Biochemist: The site is a mostly helical surface where greasy side chains lie among charged ones, so a binder has to cover the first without stranding the second. The target is a tRNAHis guanylyltransferase catalytic domain-containing protein from Ignicoccus hospitalis, and the binder is a 74-residue minibinder.

Target sequence: MRVEGPVIVRMDGVSFGKYSKLLGKHRDERLHNALVSSAKELVEYYSCDSAYVSSDEVSVYCKLPPFGGRVEKLVSVFSSFLGSHFSVKVSPLPPGWFDGRVVLAGDWKAYVMWRLKVTVCNYASSVARKPCSQALKEVRLPPEAFGTLLERVEVLKKGYTR

Starting binder: MEKNKDKKKKKKKIRKKMEKAWKQLDELFDKAFEIYRKSPDDDDKAVDAVEKLEEEARKIRIKFVRLMLELEEI

Predicted complex (target, then binder):
Amino acid sequence: MRVEGPVIVRMDGVSFGKYSKLLGKHRDERLHNALVSSAKELVEYYSCDSAYVSSDEVSVYCKLPPFGGRVEKLVSVFSSFLGSHFSVKVSPLPPGWFDGRVVLAGDWKAYVMWRLKVTVCNYASSVARKPCSQALKEVRLPPEAFGTLLERVEVLKKGYTR
Amino acid sequence: MEKNKDKKKKKKKIRKKMEKAWKQLDELFDKAFEIYRKSPDDDDKAVDAVEKLEEEARKIRIKFVRLMLELEEI
Repeated sequence: MRVEGPVIVRMDGVSFGKYSKLLGKHRDERLHNALVSSAKELVEYYSCDSAYVSSDEVSVYCKLPPFGGRVEKLVSVFSSFLGSHFSVKVSPLPPGWFDGRVVLAGDWKAYVMWRLKVTVCNYASSVARKPCSQALKEVRLPPEAFGTLLERVEVLKKGYTR
Repeated sequence: MEKNKDKKKKKKKIRKKMEKAWKQLDELFDKAFEIYRKSPDDDDKAVDAVEKLEEEARKIRIKFVRLMLELEEI
């Protein structure tokens, strides 16, 4: 199966709870920085355009998908690339790997807006143990609750801006 | 029928607020980037200025999430 035109590849960390147990907190900054660095390398290597990194999740946006748009290659190679680079950066912590999927999207901005809401709500609700709208009233949201948006032509200086 | 028109108008208004909030985030990012581009690496004034922009951005992100939740309830 091939996709023509822009593609989003979303990669979710497999069993990343192991890192939370080892580090004593969710969304540890060291894990986030390793994910951001690995996502940046992926975007640059394959000449993609943007990435959004939050929690244990990386979404990569490519206007011109590599591999001729072959879905099996996009999923396998991006997930393998991300897993290898992330694992080197978090050493001596255990290696990590990712479950990838293609999301057919016409609008990257709308996708990022949606993932921002999802990741903020997941953080707030897990802390407050309440539905998101109530949790947002009670929980102080630290930078790691928002994630990092990478632009290929710009380098983000902080992991939680926009 | 009239109820559907009211829902569409309400959703459109919320989406416009969401777009405005996202534009504000873009503008705050551009300001922060420009401050760091012009400043030496260890400039405490630049760090303080960017931290204030980040706190403003935090409030806007929360507003954005609340708007999106409001949209989903319609």

Structural biologist: Every structure and every effect on binding here is computed by a predictive model, not measured. At the start, the binder's second helix lays I62, F64, V65, M68 and L69 along the target, and its E72 pairs with target K117. The first helix supplies W22 against target M113, plus salt bridges from E19 to target K109 and D26 to target R162.

Biochemist: The first trial swaps binder F to H at position 33, E to V at 55 and L to F at 69. What happens?

Structural biologist: Predicted affinity is far lower. L69 originally rests on target C121, C132 and S133, whereas F33 and E55 make little or no contact. The variant cannot be placed reliably, so its new contacts are unknown and no single swap can be blamed.

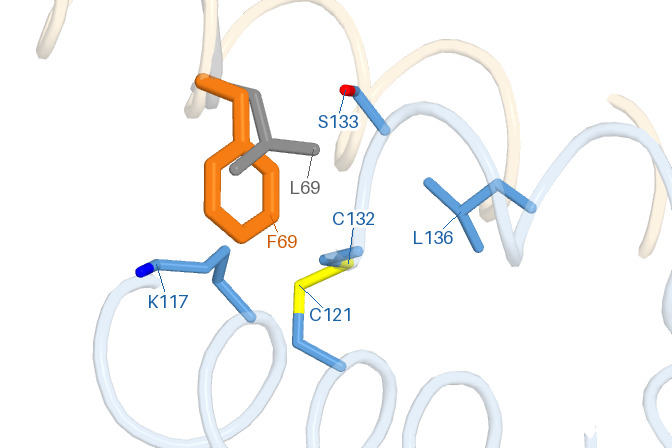
L to F at 69, overlaid on the earlier pose near target C121, C132 and S133, with the old side chain gray, the new one orange and target residues blue. These views use one predicted model apiece and draw its polar contacts as dashes; some don't hold up in repeat predictions, and the text doesn't count them.

Biochemist: What about W to Y at 22, L to Y at 25, R to Y at 58 and M to Q at 68?

Structural biologist: This is expected to be a much weaker binder, with an uncertain pose. W22 covers target K109, V112 and M113, R58 lies against R140 and F146, and M68 meets M113, W114 and K117. More polar replacements at 22 and 68 may suit that greasy patch poorly.

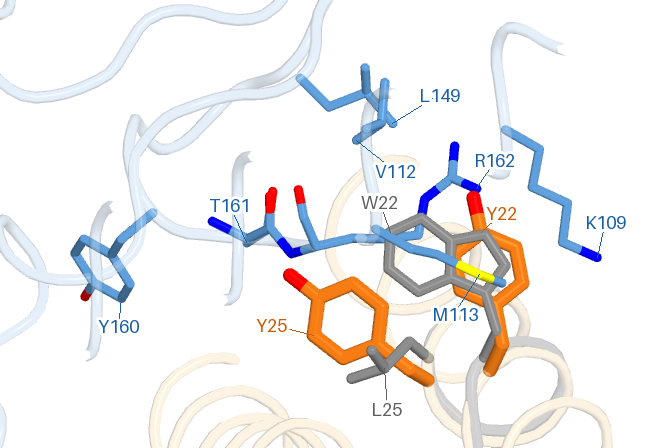
W to Y at 22 and L to Y at 25, overlaid on the earlier pose near target K109, V112 and M113.

Biochemist: And I to L at 62, M to Q at 68 and E to D at 72?

Structural biologist: The combination is computed to be unfavorable, and its placement is unreliable. I62 sits against target L141 and F146, and leucine branches differently. Aspartate keeps the charge of E72 but might fall short of target K117, while Q68 again adds polarity.

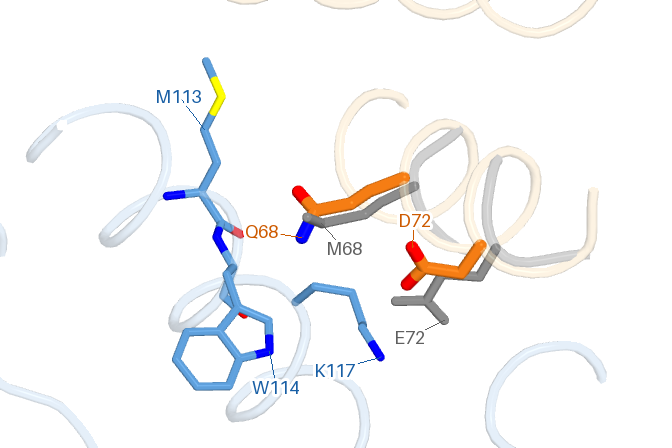
M to Q at 68 and E to D at 72, overlaid on the earlier pose near target M113, W114 and K117.

Biochemist: Suppose we take E to L at 19, F to Y at 29, F to M at 33 and I to G at 62.

Structural biologist: The modelled interaction gets much weaker, and no dependable pose emerges. Glycine removes the side chain covering target L141 and F146 and tends to loosen helices. Leucine also cannot form the salt bridge to target K109. Either could contribute.

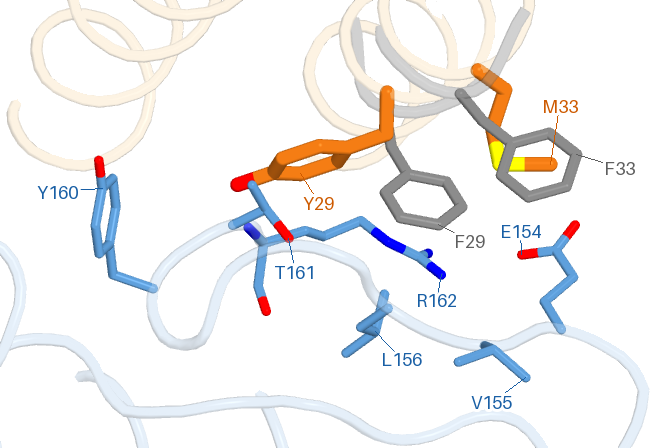
F to Y at 29 and F to M at 33, overlaid on the earlier pose near target V155, T161 and R162.

Biochemist: How does L to F at 25 do alone?

Structural biologist: It is predicted to be severely damaging. L25 has no consistent target contact here, and the variant's pose is uncertain, so contacts don't explain it. Perhaps the ring disturbs packing between the binder's helices.

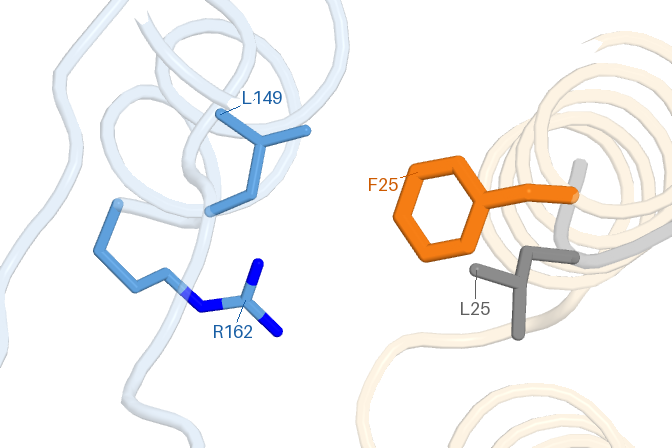
L to F at 25, with target L149 and R162.

Biochemist: Next come E to I at 19, E to G at 54, I to M at 62 and E to Q at 72.

Structural biologist: Predicted affinity drops sharply, leaving the arrangement in doubt. The acids that pair with target K109 and K117 both become neutral, glycine enters a helix, and the residue facing target F146 changes shape. Their effects cannot be separated.

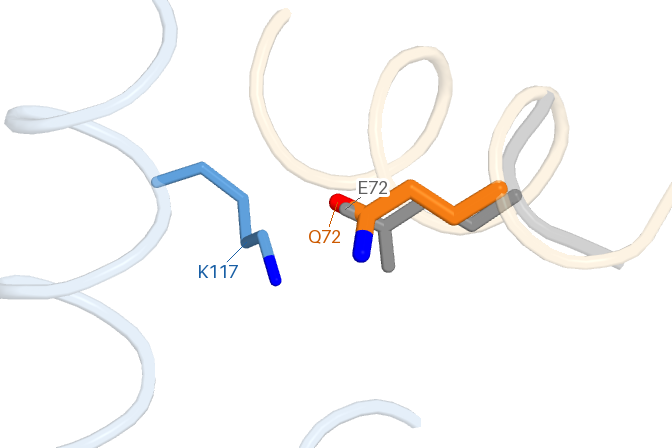
E to Q at 72, overlaid on the earlier pose beside target K117.

Biochemist: What follows from E to N at 19, V to A at 50, R to Y at 66 and L to D at 69?

Structural biologist: The set is computed to be highly unfavorable, without a trustworthy pose. V50 is off the interface and R66 only grazes target L136. A plausible cost is putting a charge where L69 covers the target's cysteines, though the acid at 19 goes too.

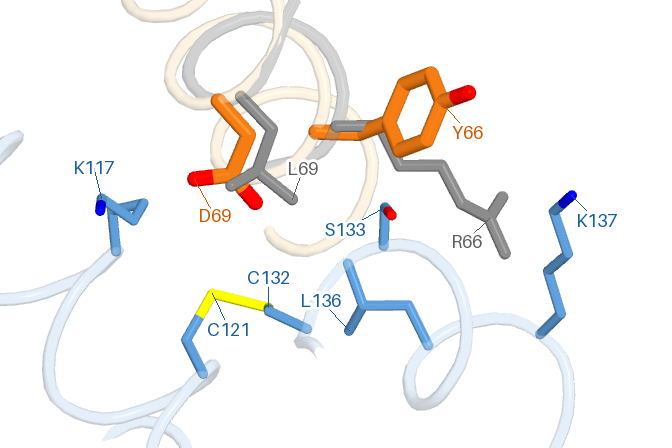
L to D at 69 and R to Y at 66, overlaid on the earlier pose near target C121, C132 and L136.

Biochemist: And E to M at 19, E to F at 54, R to Y at 61 and L to I at 69?

Structural biologist: A far weaker binder is expected. The swaps alter the existing contacts of E19 with target K109, R61 with F146, and L69 with the cysteines. What replaces them is unresolved, and the added hydrophobicity brings no modelled rescue.

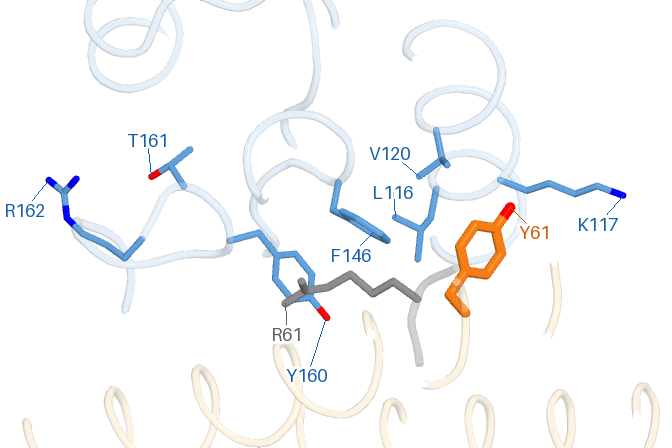
R to Y at 61, with target L116, V120 and F146.

Biochemist: What does F to R at 33 do?

Structural biologist: It is predicted to be advantageous, and this becomes the working design. F33 has no regular partner on the target, and arginine only brushes target K157. That hardly explains the gain, though a charged side chain may suit this polar edge better.

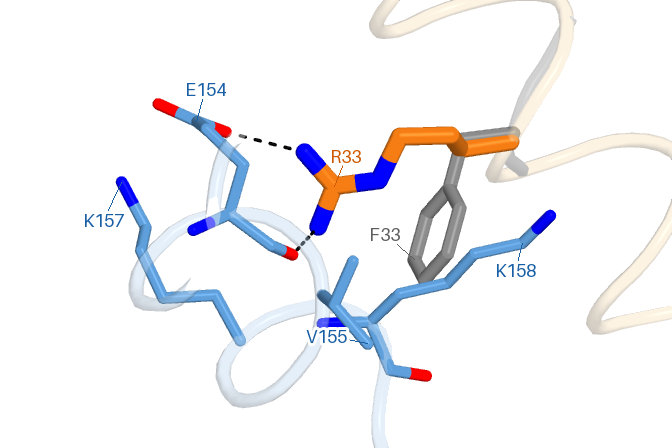
F to R at 33, with target E154, V155, K157 and K158.

Biochemist: On that working design, what about P to L at 40?

Structural biologist: The modelled interaction gets far weaker, and the pose becomes unreliable. P40 sits in the binder's loop, clear of the target, so no lost contact accounts for it. Proline may help set the turn in this version.

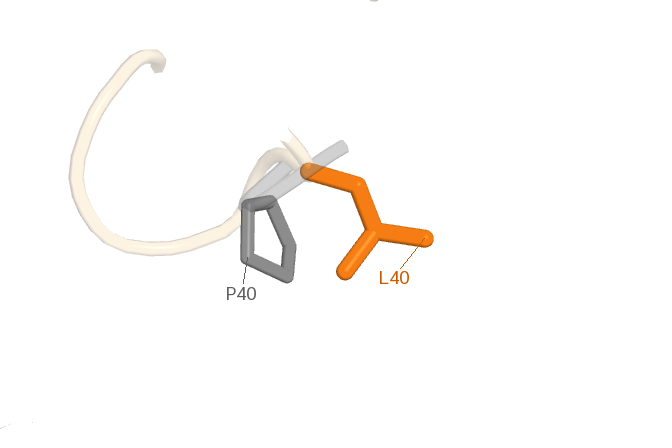
P to L at 40, overlaid on the earlier pose, with no target residue close enough to draw.

Biochemist: Now take Y to K at 36, K to N at 38, P to L at 40 and R to Q at 61.

Structural biologist: Predicted affinity is higher, and these swaps all enter the working design. Q61 keeps the contact with target F146 and adds L116, while position 36 gives up a light touch on target K158. The pose shifts: R33 pairs with target E151, D26 replaces E19 as partner to target K109, and W22 leaves target V112 and M113 for A110. No one swap earns the credit, and L40 shows that a swap's predicted effect can depend on its company.

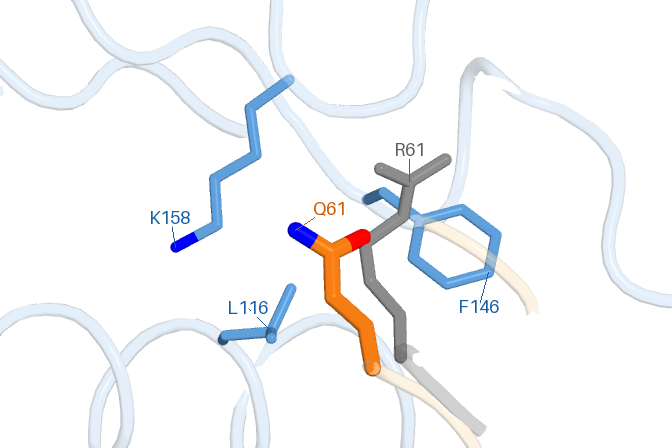
R to Q at 61, with target L116, F146 and K158.

Biochemist: Then W to M at 22, S to N at 39 and R to K at 66?

Structural biologist: This is expected to be a stronger binder, so it becomes the working design. Where W22 lies against target K109 and A110, M22 reaches M113, perhaps because a flexible chain fits the shifted pose. K66 settles onto target L136, which arginine only grazes, and L69 adds target K117. N39 stays off the interface, and the gain belongs to the group.

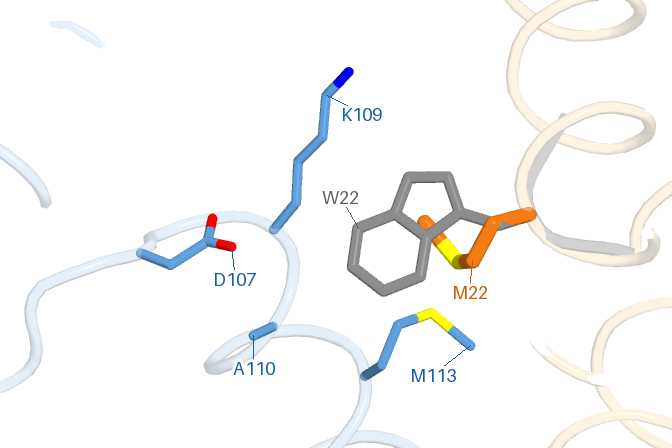
W to M at 22, with target K109, A110 and M113.

Biochemist: What of R to Y at 33, L to A at 40, F to T at 64 and E to T at 73?

Structural biologist: Together they are predicted to be very damaging. Y33 loses the salt bridge to target E151. T64 still meets target M113 but offers less nonpolar surface, and T73 drops a faint contact with target S133. Extra contacts from V65 and M68 apparently do not compensate.

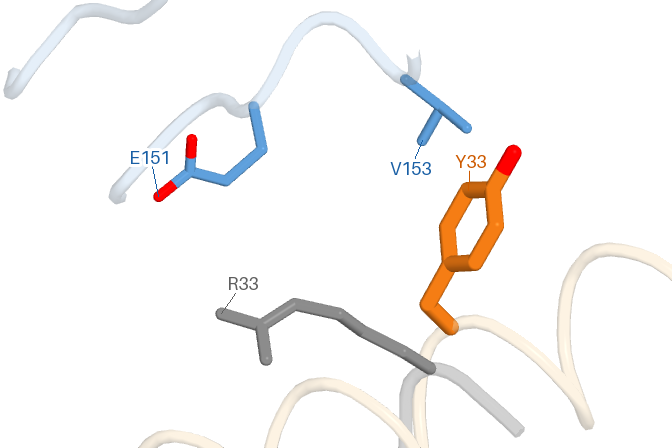
R to Y at 33, with target E151 and V153.

Biochemist: How about D to P at 41, D to A at 48 and L to V at 69?

Structural biologist: They are predicted to be tolerated, with no clear change, and are not carried forward. Positions 41 and 48 stay clear of the target. V69 trades target K117, C121 and C132 for S133, while V65 gains target L116 and V120, which may offset the shorter reach.

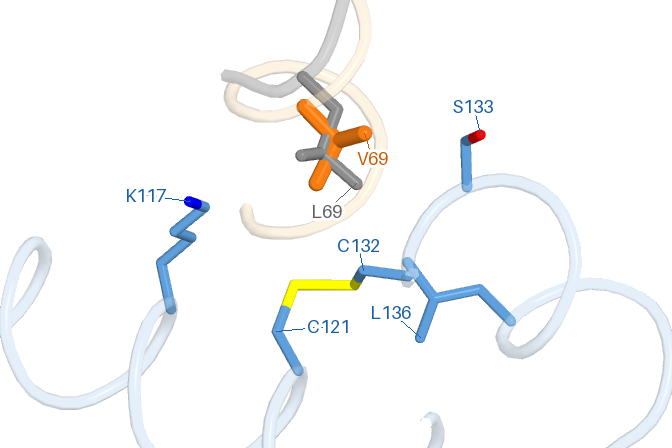
L to V at 69, with target K117, C121, C132 and S133.

Biochemist: And D to P at 41 by itself?

Structural biologist: Predicted affinity is essentially unchanged, so the working design keeps D41. Neither loop residue engages the target.

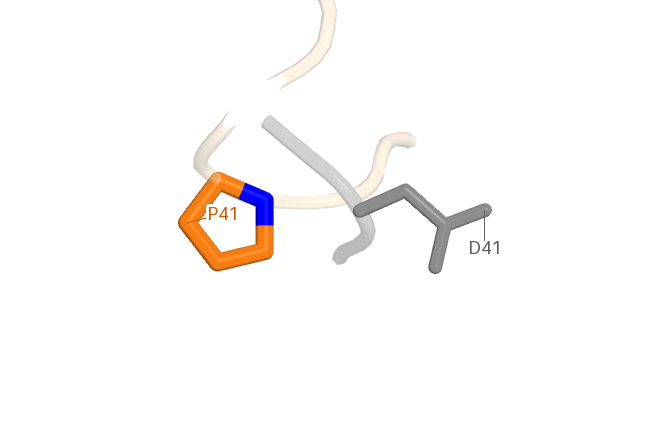
D to P at 41, with the old binder overlaid on the new pose and no target residue close enough to draw.

Biochemist: Consider R to Y at 58, F to Y at 64, V to I at 65 and L to F at 69.

Structural biologist: That is computed to be strongly unfavorable. Y58, Y64 and F69 keep their predecessors' partners, and I65 adds target L116 and V120. But M22 loses target M113, K66 loses L136, and Q61 exchanges F146 for M113. The added bulk may keep the helices from seating properly.

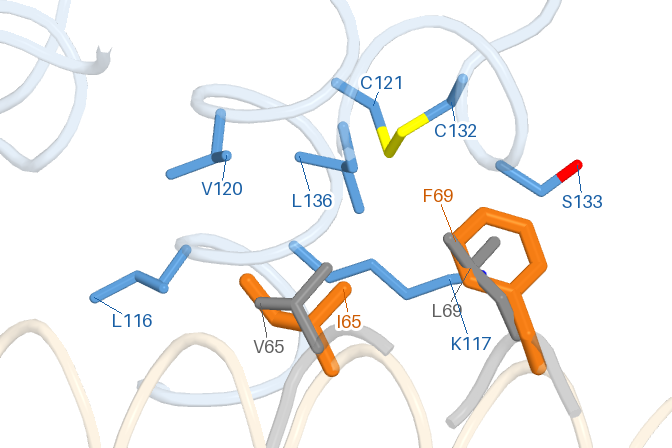
L to F at 69 and V to I at 65, with target L116, K117, V120, C121 and C132.

Biochemist: What happens with M to V at 22, L to V at 40, E to R at 72 and E to S at 73?

Structural biologist: The modelled interaction gets considerably weaker. R72 puts a positive charge beside target K117, turning a salt bridge into likely repulsion. The shorter V22 loses target M113 and merely skims K109. Both are plausible causes.

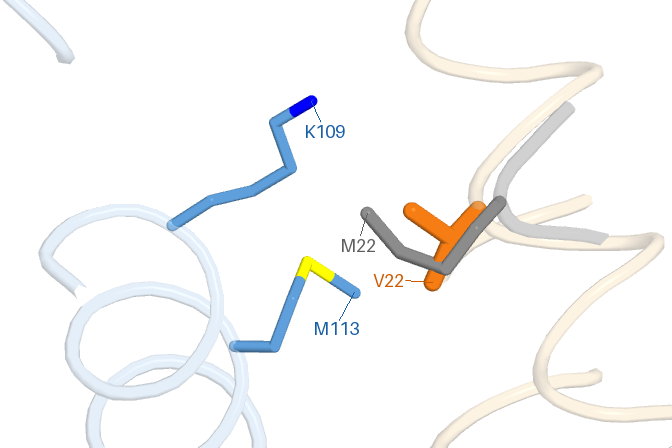
M to V at 22, with target K109 and M113.

Biochemist: And R to F at 58?

Structural biologist: A much weaker binder is expected. R58 lies across target P143 and F146, whereas phenylalanine keeps only F146. Tyrosine reaches both yet also belongs to a poorly faring variant, so arginine's flexibility or charge may matter beyond the contact itself.

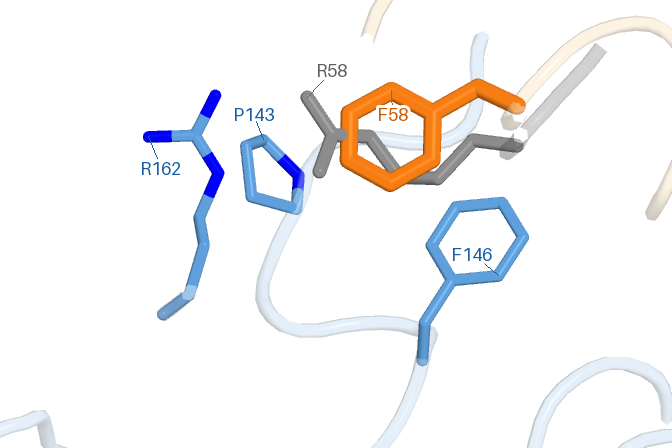
R to F at 58, with target P143, F146 and R162.

Biochemist: Which design comes out best overall?

Structural biologist: The working design, carrying M22, R33, K36, N38, N39, L40, Q61 and K66. Its predicted affinity is far higher than the start's, and its interface is modelled with confidence.

Final binder: MEKNKDKKKKKKKIRKKMEKAMKQLDELFDKAREIKRNNLDDDDKAVDAVEKLEEEARKIQIKFVKLMLELEEI

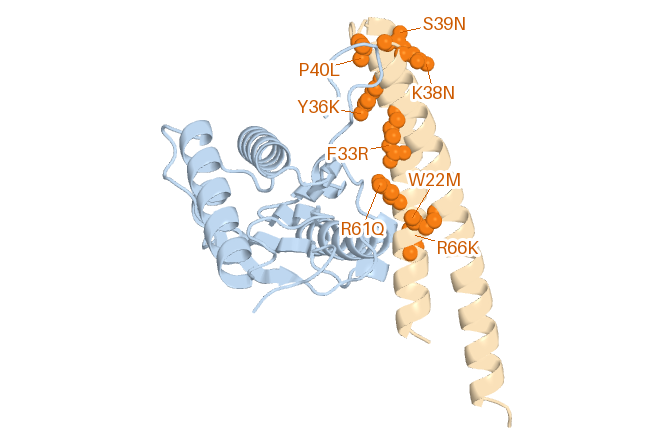
The final complex, with the target pale blue, the binder pale orange and side chains that differ from the start as orange spheres.

Biochemist: So what does this target want from a binder?

Structural biologist: The predictions favor a closely fitted nonpolar core edged by complementary charges. Binder M22, L25 and F64 cover target M113, and I62 meets target L141 and F146. V65, M68 and L69 flank target K117, with L69 reaching the cysteines, although valine is tolerated there in one combination. Long, flexible polar side chains suit the rim: R58 over target P143 and F146, Q61 by L116 and F146, and K66 on L136. Acids at 26 and 72 answer target K109 and K117, and arginine at 33 answers target E151.

The clearest things to avoid are phenylalanine at 25 or 58, each predicted to be damaging alone. Grouped swaps also argue, less firmly, against extra bulk along the second helix, glycine at 62, an acid at 69 and a positive charge at 72. Loop changes need judging in context, since they can alter predicted binding without touching the target.